Editing a minibinder against a THUMP domain

The target is the THUMP domain of a probable tRNA sulfurtransferase from Saccharolobus islandicus.

Target sequence: NKNIEELSKVFGIASFSPVMSIKSYNNNLEDIINKAKEVFAEIVKGKIFSVRAKRIGSHNFTSLDVQRKVGEALYPFSRGVNLENPEVEVFIEIRNDVAYFYYKI

Starting binder: MTLKEFLKEQAEIILEFIANDPEFDLEEDLGIFAELAPTKDGAKARFEAKKPSKAVKRLAKLFDELVKDLAEFLKENPEEFKPDEVLLFKIN

Modelled complex:
């Protein structure tokens, strides 16, 4: 257990989530936003958070669109956004028709 | 045991495996994207790496074992099947 905690603290280039990544088949931005609210609303409740998105494939929206719209949707549940020092980092990775939703605290 | 709890245990196994491998260089740009997921017929794993060193290949082989463990867990606990609960593991 202690080795696991130390590994999580010392590597800044690796991400690992003991929390489930919930994936959903998505063809549009609205579906991604709605799923993000379902997954993350309770997690960001009362917390300062950030959103980062990454896309692989061809889509009719950008990674910035995802970040902005998800941030707007989650903001009412939260204590605010801070990109440099969040209490919760929200991540959305979109690979073709599949989106992965995960976070890091 | 829930599916989420089981997958958390698998995550701990992965971290311990990496921590005990002296050839695993976390400062290198490894580009690892890996997934362990339930399916209707059992389980599947996905493992991608930008630089597949010997250490990275050992990690990929661990995922082959973990997918068998997940499939067995779901066979013994079919009520825990949830198709959108997965283990995602990344190293950039």
């Amino acid at each position: 257990n202690k080795n696991i905690e130390e590994l999580s603290k010392v590597f800044g280039i690796a991400s690992f989530s003991p929390v489930m990544s919930i994936k959903s088949y998505n063809n549009n931005l609205e579906d991604i936003i709605n799923k993000a609210k379902e997954v993350f609303a309770e997690i960001v409740k009362g917390k300062i958070f950030s959103v980062r998105a990454k896309r692989i494939g061809s889509h009719n929206f950008t990674s910035l669109d995802v970040q902005r719209k998800v941030g707007e949707a989650l903001y009412p549940f939260s204590r605010g956004v801070n990109l440099e020092n969040p209490e919760v980092e929200v991540f959305i990775e979109i690979r073709n028709d599949v989106a992965y939703f995960y976070y890091k605290i | 045991m829930t599916l989420k709890e089981f997958l958390k245990e698998q995550a701990e196994i992965i971290l311990e495996f990496i921590a005990n491998d002296p050839e695993f260089d976390l400062e290198e740009d490894l580009g690892i994207f890996a997934e362990l997921a339930p399916t209707k017929d059992g389980a599947k794993a996905r493992f991608e790496a930008k630089k597949p060193s010997k250490a990275v290949k050992r990690l990929a082989k661990l995922f082959d074992e973990l997918v068998k463990d997940l499939a067995e867990f779901l066979k013994e606990n079919p009520e825990e099947f949830k198709p959108d609960e997965v283990l995602l593991f990344k190293i950039n």

Every structure and every effect on binding here comes from a computer model's view of the interface, and none is measured.

What do Glu35Trp and Leu88Asp do in the binder's first and third strands? The starting design cannot be placed reliably on the target, so neither old residue has known contacts. The mutant is predicted to bind worse and is dropped. Its placement is also uncertain, leaving no contacts to explain the result.

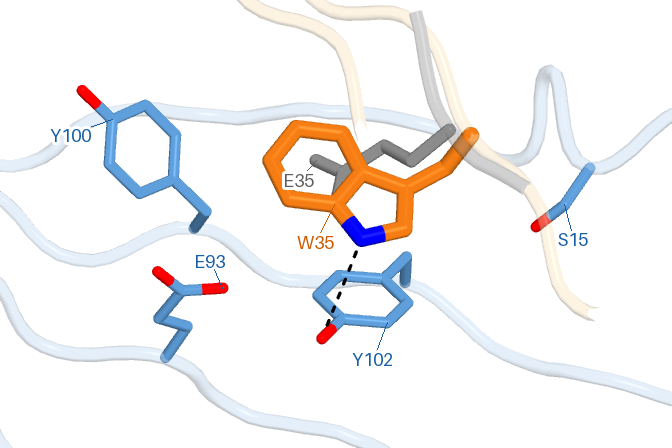
Glu35Trp near target Glu93, Tyr100 and Tyr102, with the old binder overlaid on the new pose, the old side chain gray, the new one orange and target residues blue. Here and below, any dashes link polar atoms that lie close in one sampled model; only those that persist from model to model count as bonds in the text.

How about Ala11Tyr, Leu88Tyr and Lys90Asn on the same unplaced parent? Predicted affinity is about the same, so the parent stays. Binder Tyr11 hydrogen-bonds to the backbone of target Ile13 and Phe16, and binder Tyr88 lies against target Phe16, Tyr100 and Tyr102, while Asn90 only grazes the target. Plausible aromatic contacts need not bring a gain.

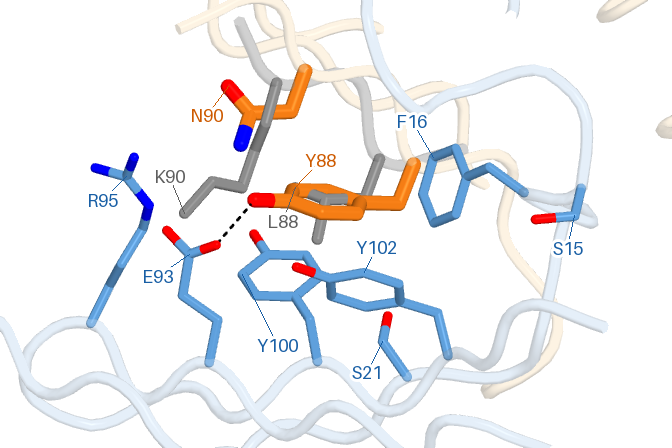
Leu88Tyr and Lys90Asn with target Phe16, Glu93, Tyr100 and Tyr102.

What if two first-helix leucines, also without known contacts, change through Leu7Phe and Leu15Ala? This mutant is predicted to bind better and becomes the parent. It has a defined pose, with binder Ala15 against target Phe11 and no consistent partner for binder Phe7. The smaller alanine may let the helix settle closer, though neither edit is tested alone.

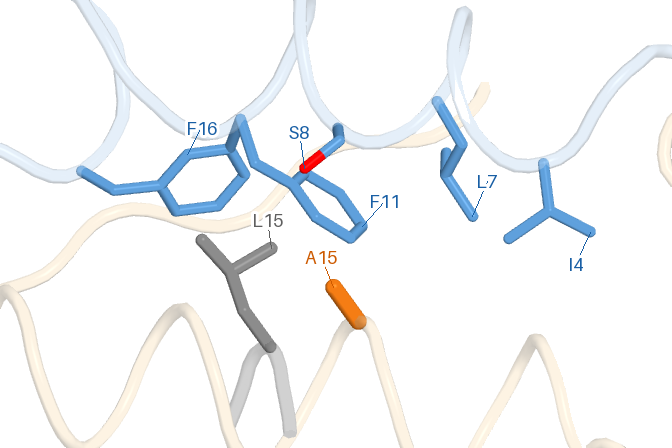
Leu15Ala with target Ile4, Leu7, Phe11 and Phe16.

Do Leu26Pro and Lys90Ile make a difference? In a binder loop, Leu26 brushes target Leu7, while third-strand Lys90 forms a salt bridge with target Glu93 and a hydrogen bond with target Tyr102. The mutant scores level with the parent and is not kept. Pro26 rests on target Val10 and Phe11, and Ile90 on target Tyr102. New nonpolar contact may offset the lost polar bonds.

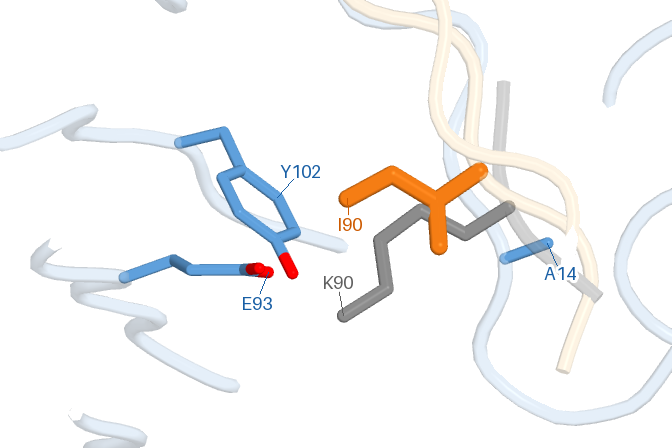
Lys90Ile with target Glu93 and Tyr102.

What comes of Lys8Met, Ala15Tyr and Val86Phe? Binder Lys8 has no regular partner, Ala15 touches target Phe11, and Val86 pairs backbone to backbone with target Val19. The modelled interaction gets weaker, and the edits are discarded. The pose becomes unreliable, perhaps because the larger rings crowd the interface.

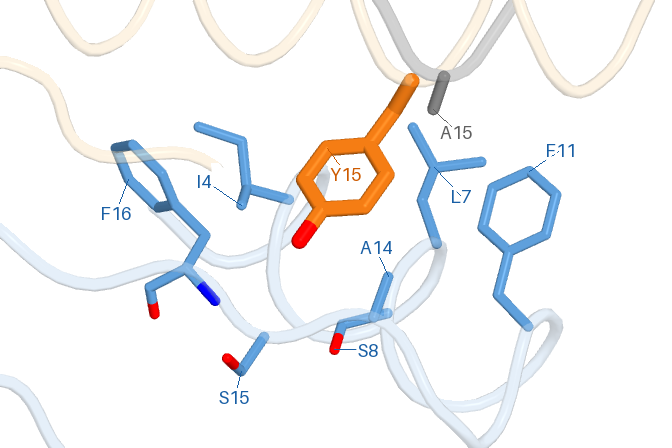
Ala15Tyr with target Ile4, Leu7, Phe11 and Phe16.

And Lys4Leu, Ala19Phe and Phe89Met? Binder Lys4 touches target Pro18, Ala19 has no lasting contact, and Phe89 lies against target Phe11 and Phe16. Predicted binding hardly moves, so the parent stands. Leu4 meets target Val19, Phe19 meets target Glu6, and Met89 keeps only target Phe16. The helix also loses contact with target Phe11, so gains and losses may cancel.

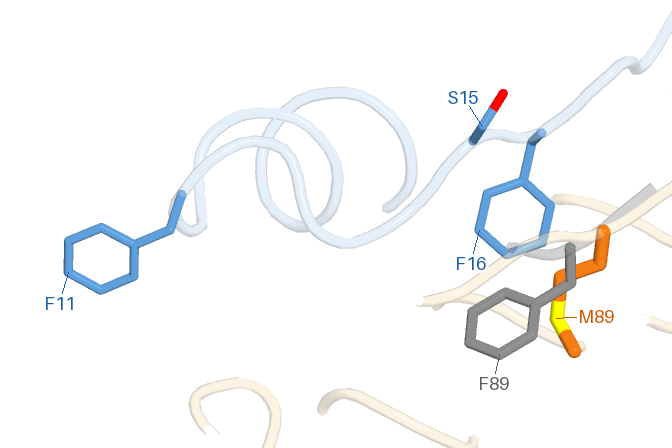
Phe89Met with target Phe11 and Phe16.

What does Lys8His do alone, replacing a helix residue with no stable target contact? It is predicted to improve binding slightly and is carried forward. His8 only skims target Ile4, while binder Val86 gains target Tyr100 and binder Ala15 loses target Phe11. These small shifts offer no clear explanation.

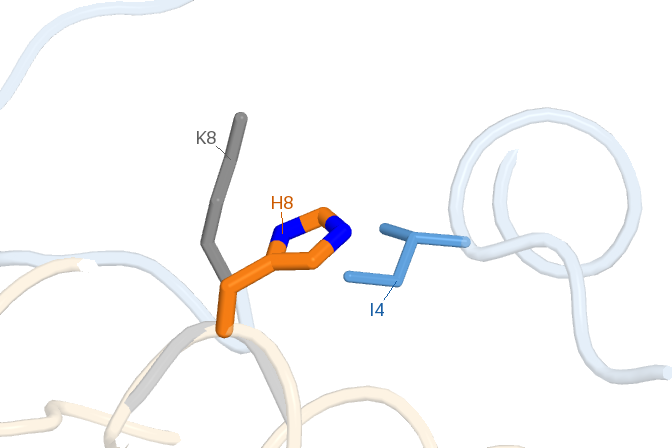
Lys8His near target Ile4, with the old binder overlaid on the new pose.

How do Lys4Trp and Leu88Phe fare? In this parent, Lys4 has no firm contact, and Leu88 sits against target Tyr100 and Tyr102. The mutant scores slightly below the parent and is set aside. Trp4 covers target Phe16 through Pro18, and Phe88 adds target Val19 and Glu93. However, the binder shifts and its Asp84 loses a salt bridge to target Lys35, a possible cost of fitting the larger rings.

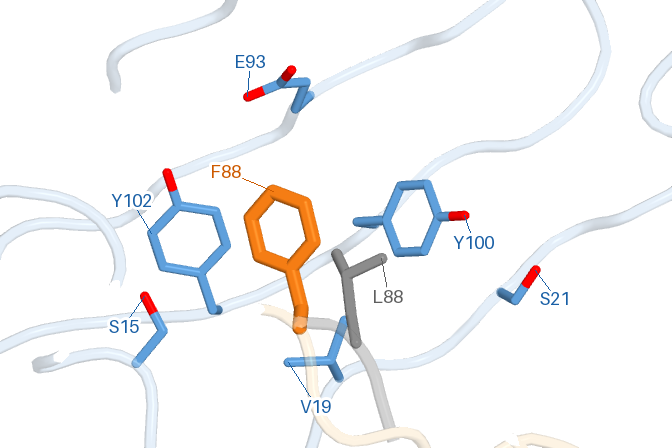
Leu88Phe with target Val19, Glu93, Tyr100 and Tyr102.

Does Glu16Gln matter, at a helix position with no persistent target contact? Predicted affinity is lower, so the glutamate stays. The mutant has no dependable pose, and contacts do not say why. The lost charge might support the helix or attract the target from a distance.

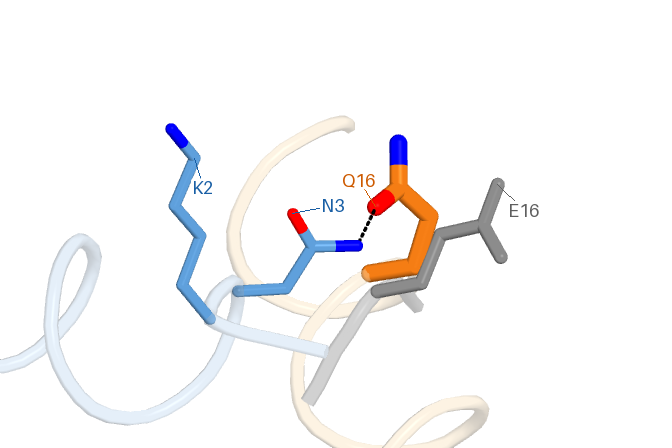
Glu16Gln with target Lys2 and Asn3.

What happens with Glu12Asp, Leu26Glu and Lys90Ile? Binder Glu12 touches target Ile4 and Leu26 touches target Phe11. Lys90 bonds to target Glu93 and Tyr102 but sits near the like charge of target Lys54. The modelled interaction is about as strong as before, and the parent remains. Asp12 hydrogen-bonds to target Asn1, Glu26 meets target Val10, and Ile90 meets target Tyr102. Binder Phe24 and Leu30 pick up target Phe11, possibly compensating for the missing leucine.

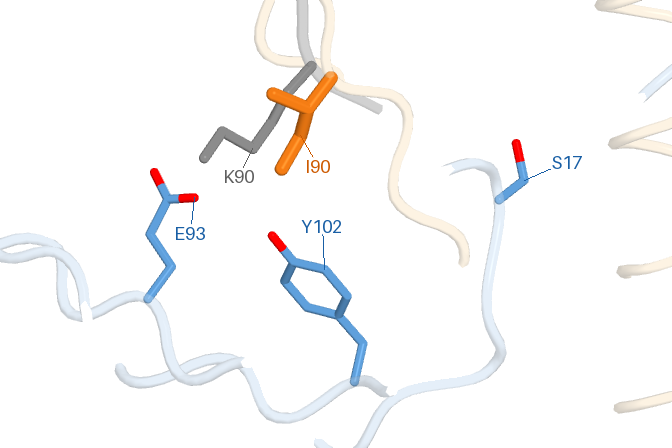
Lys90Ile with target Ser17, Glu93 and Tyr102.

What about Glu35Trp with Arg46Gln, in the first and second strands? Both old residues hydrogen-bond to target Tyr100, and Arg46 lies near the positive target Arg95. The mutant is predicted to bind far worse and is dropped. It can no longer be placed reliably. Losing those hydrogen bonds, or adding tryptophan's bulk, probably outweighs any relief from charge repulsion.

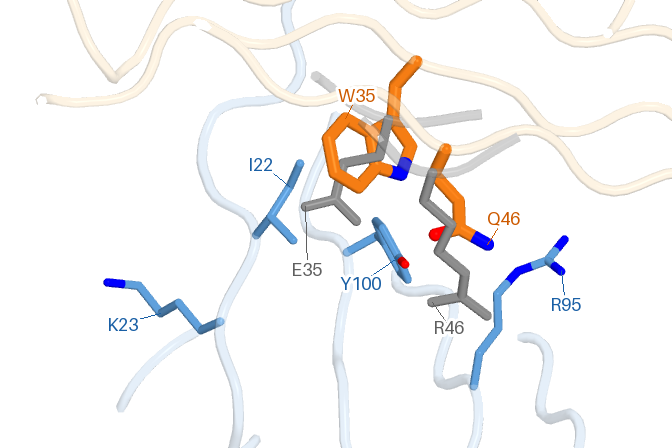
Glu35Trp and Arg46Gln with target Lys23, Arg95 and Tyr100.

How does the third strand take Leu87Phe and Lys90Thr? Binder Leu87 has no regular partner, while Lys90 bonds to target Glu93 and Tyr102. The pair is predicted to impair binding and is not kept. In a shifted pose, Phe87 touches target Phe16 and Thr90 hydrogen-bonds to the backbone of target Gly12. The salt bridges to target Glu93 and Lys35 are gone, which may explain the decline.

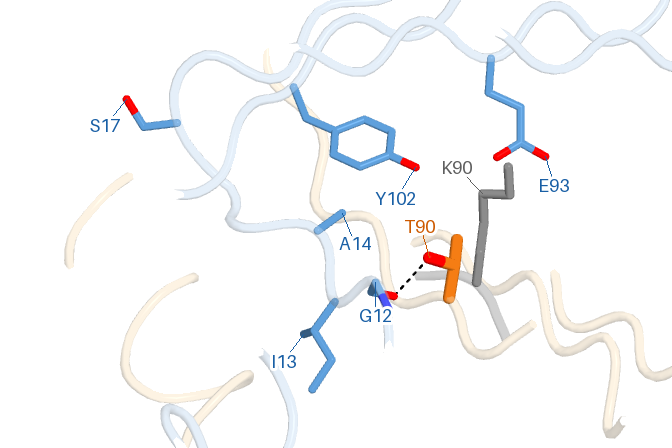
Lys90Thr with target Gly12, Glu93 and Tyr102.

Where do Lys4Glu, Pro52Asp and Lys90Ile lead? Of the old residues, only Lys90 steadily engages the target, again through target Glu93 and Tyr102. Predicted affinity is essentially unchanged, and the parent is retained. The pose shifts, with Glu4 on target Pro18, Ile90 on target Tyr102 and loop residue Asp52 unengaged. New contacts from binder His8 to target Phe16 and Ser17 may balance the lost salt bridges.

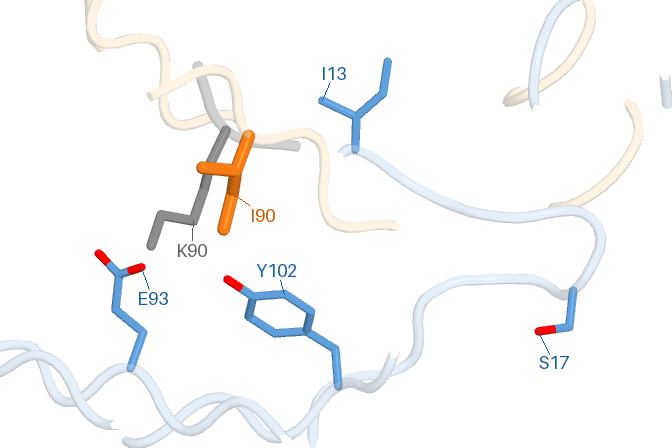
Lys90Ile with target Ile13, Ser17, Glu93 and Tyr102.

What follows from His8Lys, Glu9Lys and Leu26Pro? Binder His8 grazes target Ile4, Glu9 has no consistent partner, and Leu26 touches target Phe11. The modelled interaction gets far stronger, making this the parent. Pro26 lies against target Val10 and Phe11, while neither new lysine holds a contact. Binder Lys90 gains a backbone pairing with target Ser17, and binder Ile91 settles onto target Phe11 and Phe16. Proline may stiffen the loop over this hydrophobic patch, but it brought no net gain alongside Lys90Ile, so keeping Lys90 or reversing the charge at position 9 may also matter.

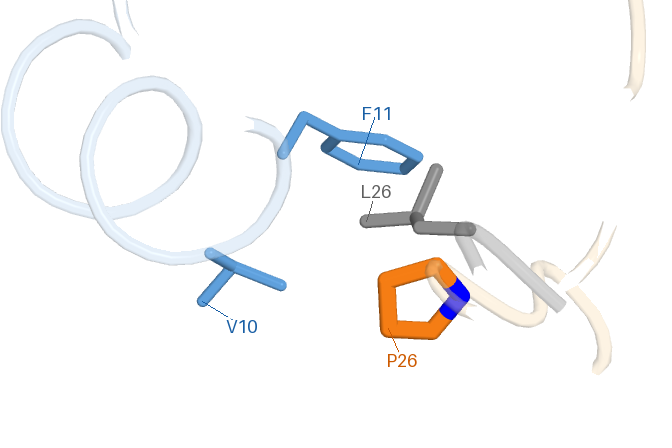
Leu26Pro with target Val10 and Phe11.

What is the effect of Glu12Val and Asp25Met? Binder Glu12 now touches target Asn1, and loop residue Asp25 brushes target Phe11. The mutant scores about the same as the parent, which is kept. Val12 only skims target Lys2 and Ile4, and Met25 finds no stable partner, so the extra hydrophobic surface seems to go mostly unused.

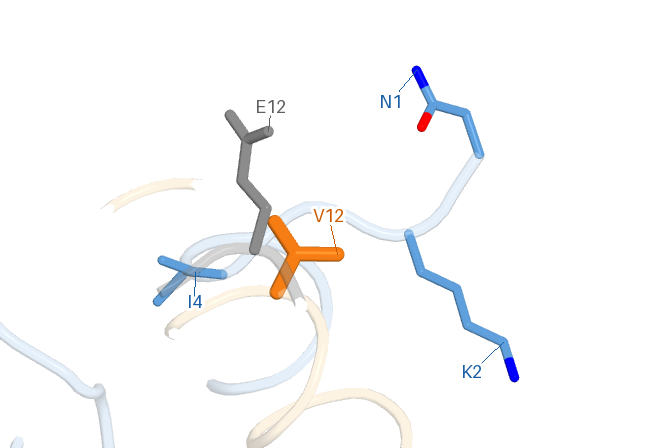
Glu12Val with target Asn1, Lys2 and Ile4.

The best design overall carries Leu7Phe, Glu9Lys, Leu15Ala and Leu26Pro, with position 8 back to lysine. It is predicted to bind far better than the start, with moderate confidence in its modelled interface.

Final binder: MTLKEFFKKQAEIIAEFIANDPEFDPEEDLGIFAELAPTKDGAKARFEAKKPSKAVKRLAKLFDELVKDLAEFLKENPEEFKPDEVLLFKIN

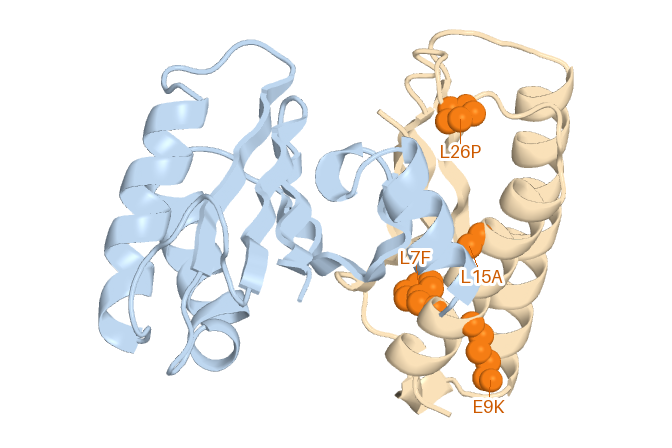
The final complex, with the target pale blue, the binder pale orange and side chains that differ from the start as orange spheres.

The predictions favor a binder that pairs its backbone with the target's, here binder residues 84 to 92 along target Ser15 to Lys23. They also favor nonpolar cover for target Leu7, Val10, Phe11 and Phe16, supplied by binder Ile18, Pro26, Phe89 and Ile91. A small residue at binder position 15 appears to suit the helix contact, and binder Leu88 fits against target Tyr100 and Tyr102.

Around this core, the best design matches charges: binder Glu35 with target Lys23, binder Glu48 with target Arg95, binder Asp84 with target Lys35, and binder Lys90 with target Glu93. That lysine gives way to isoleucine without net predicted loss in some earlier combinations, whereas binder Glu16 looks worth keeping despite having no steady partner. The predictions argue against replacing binder Glu35 and Arg46 together, and against large aromatic side chains at binder positions 15, 35, 86 and 87, although each of those was tried only alongside other edits.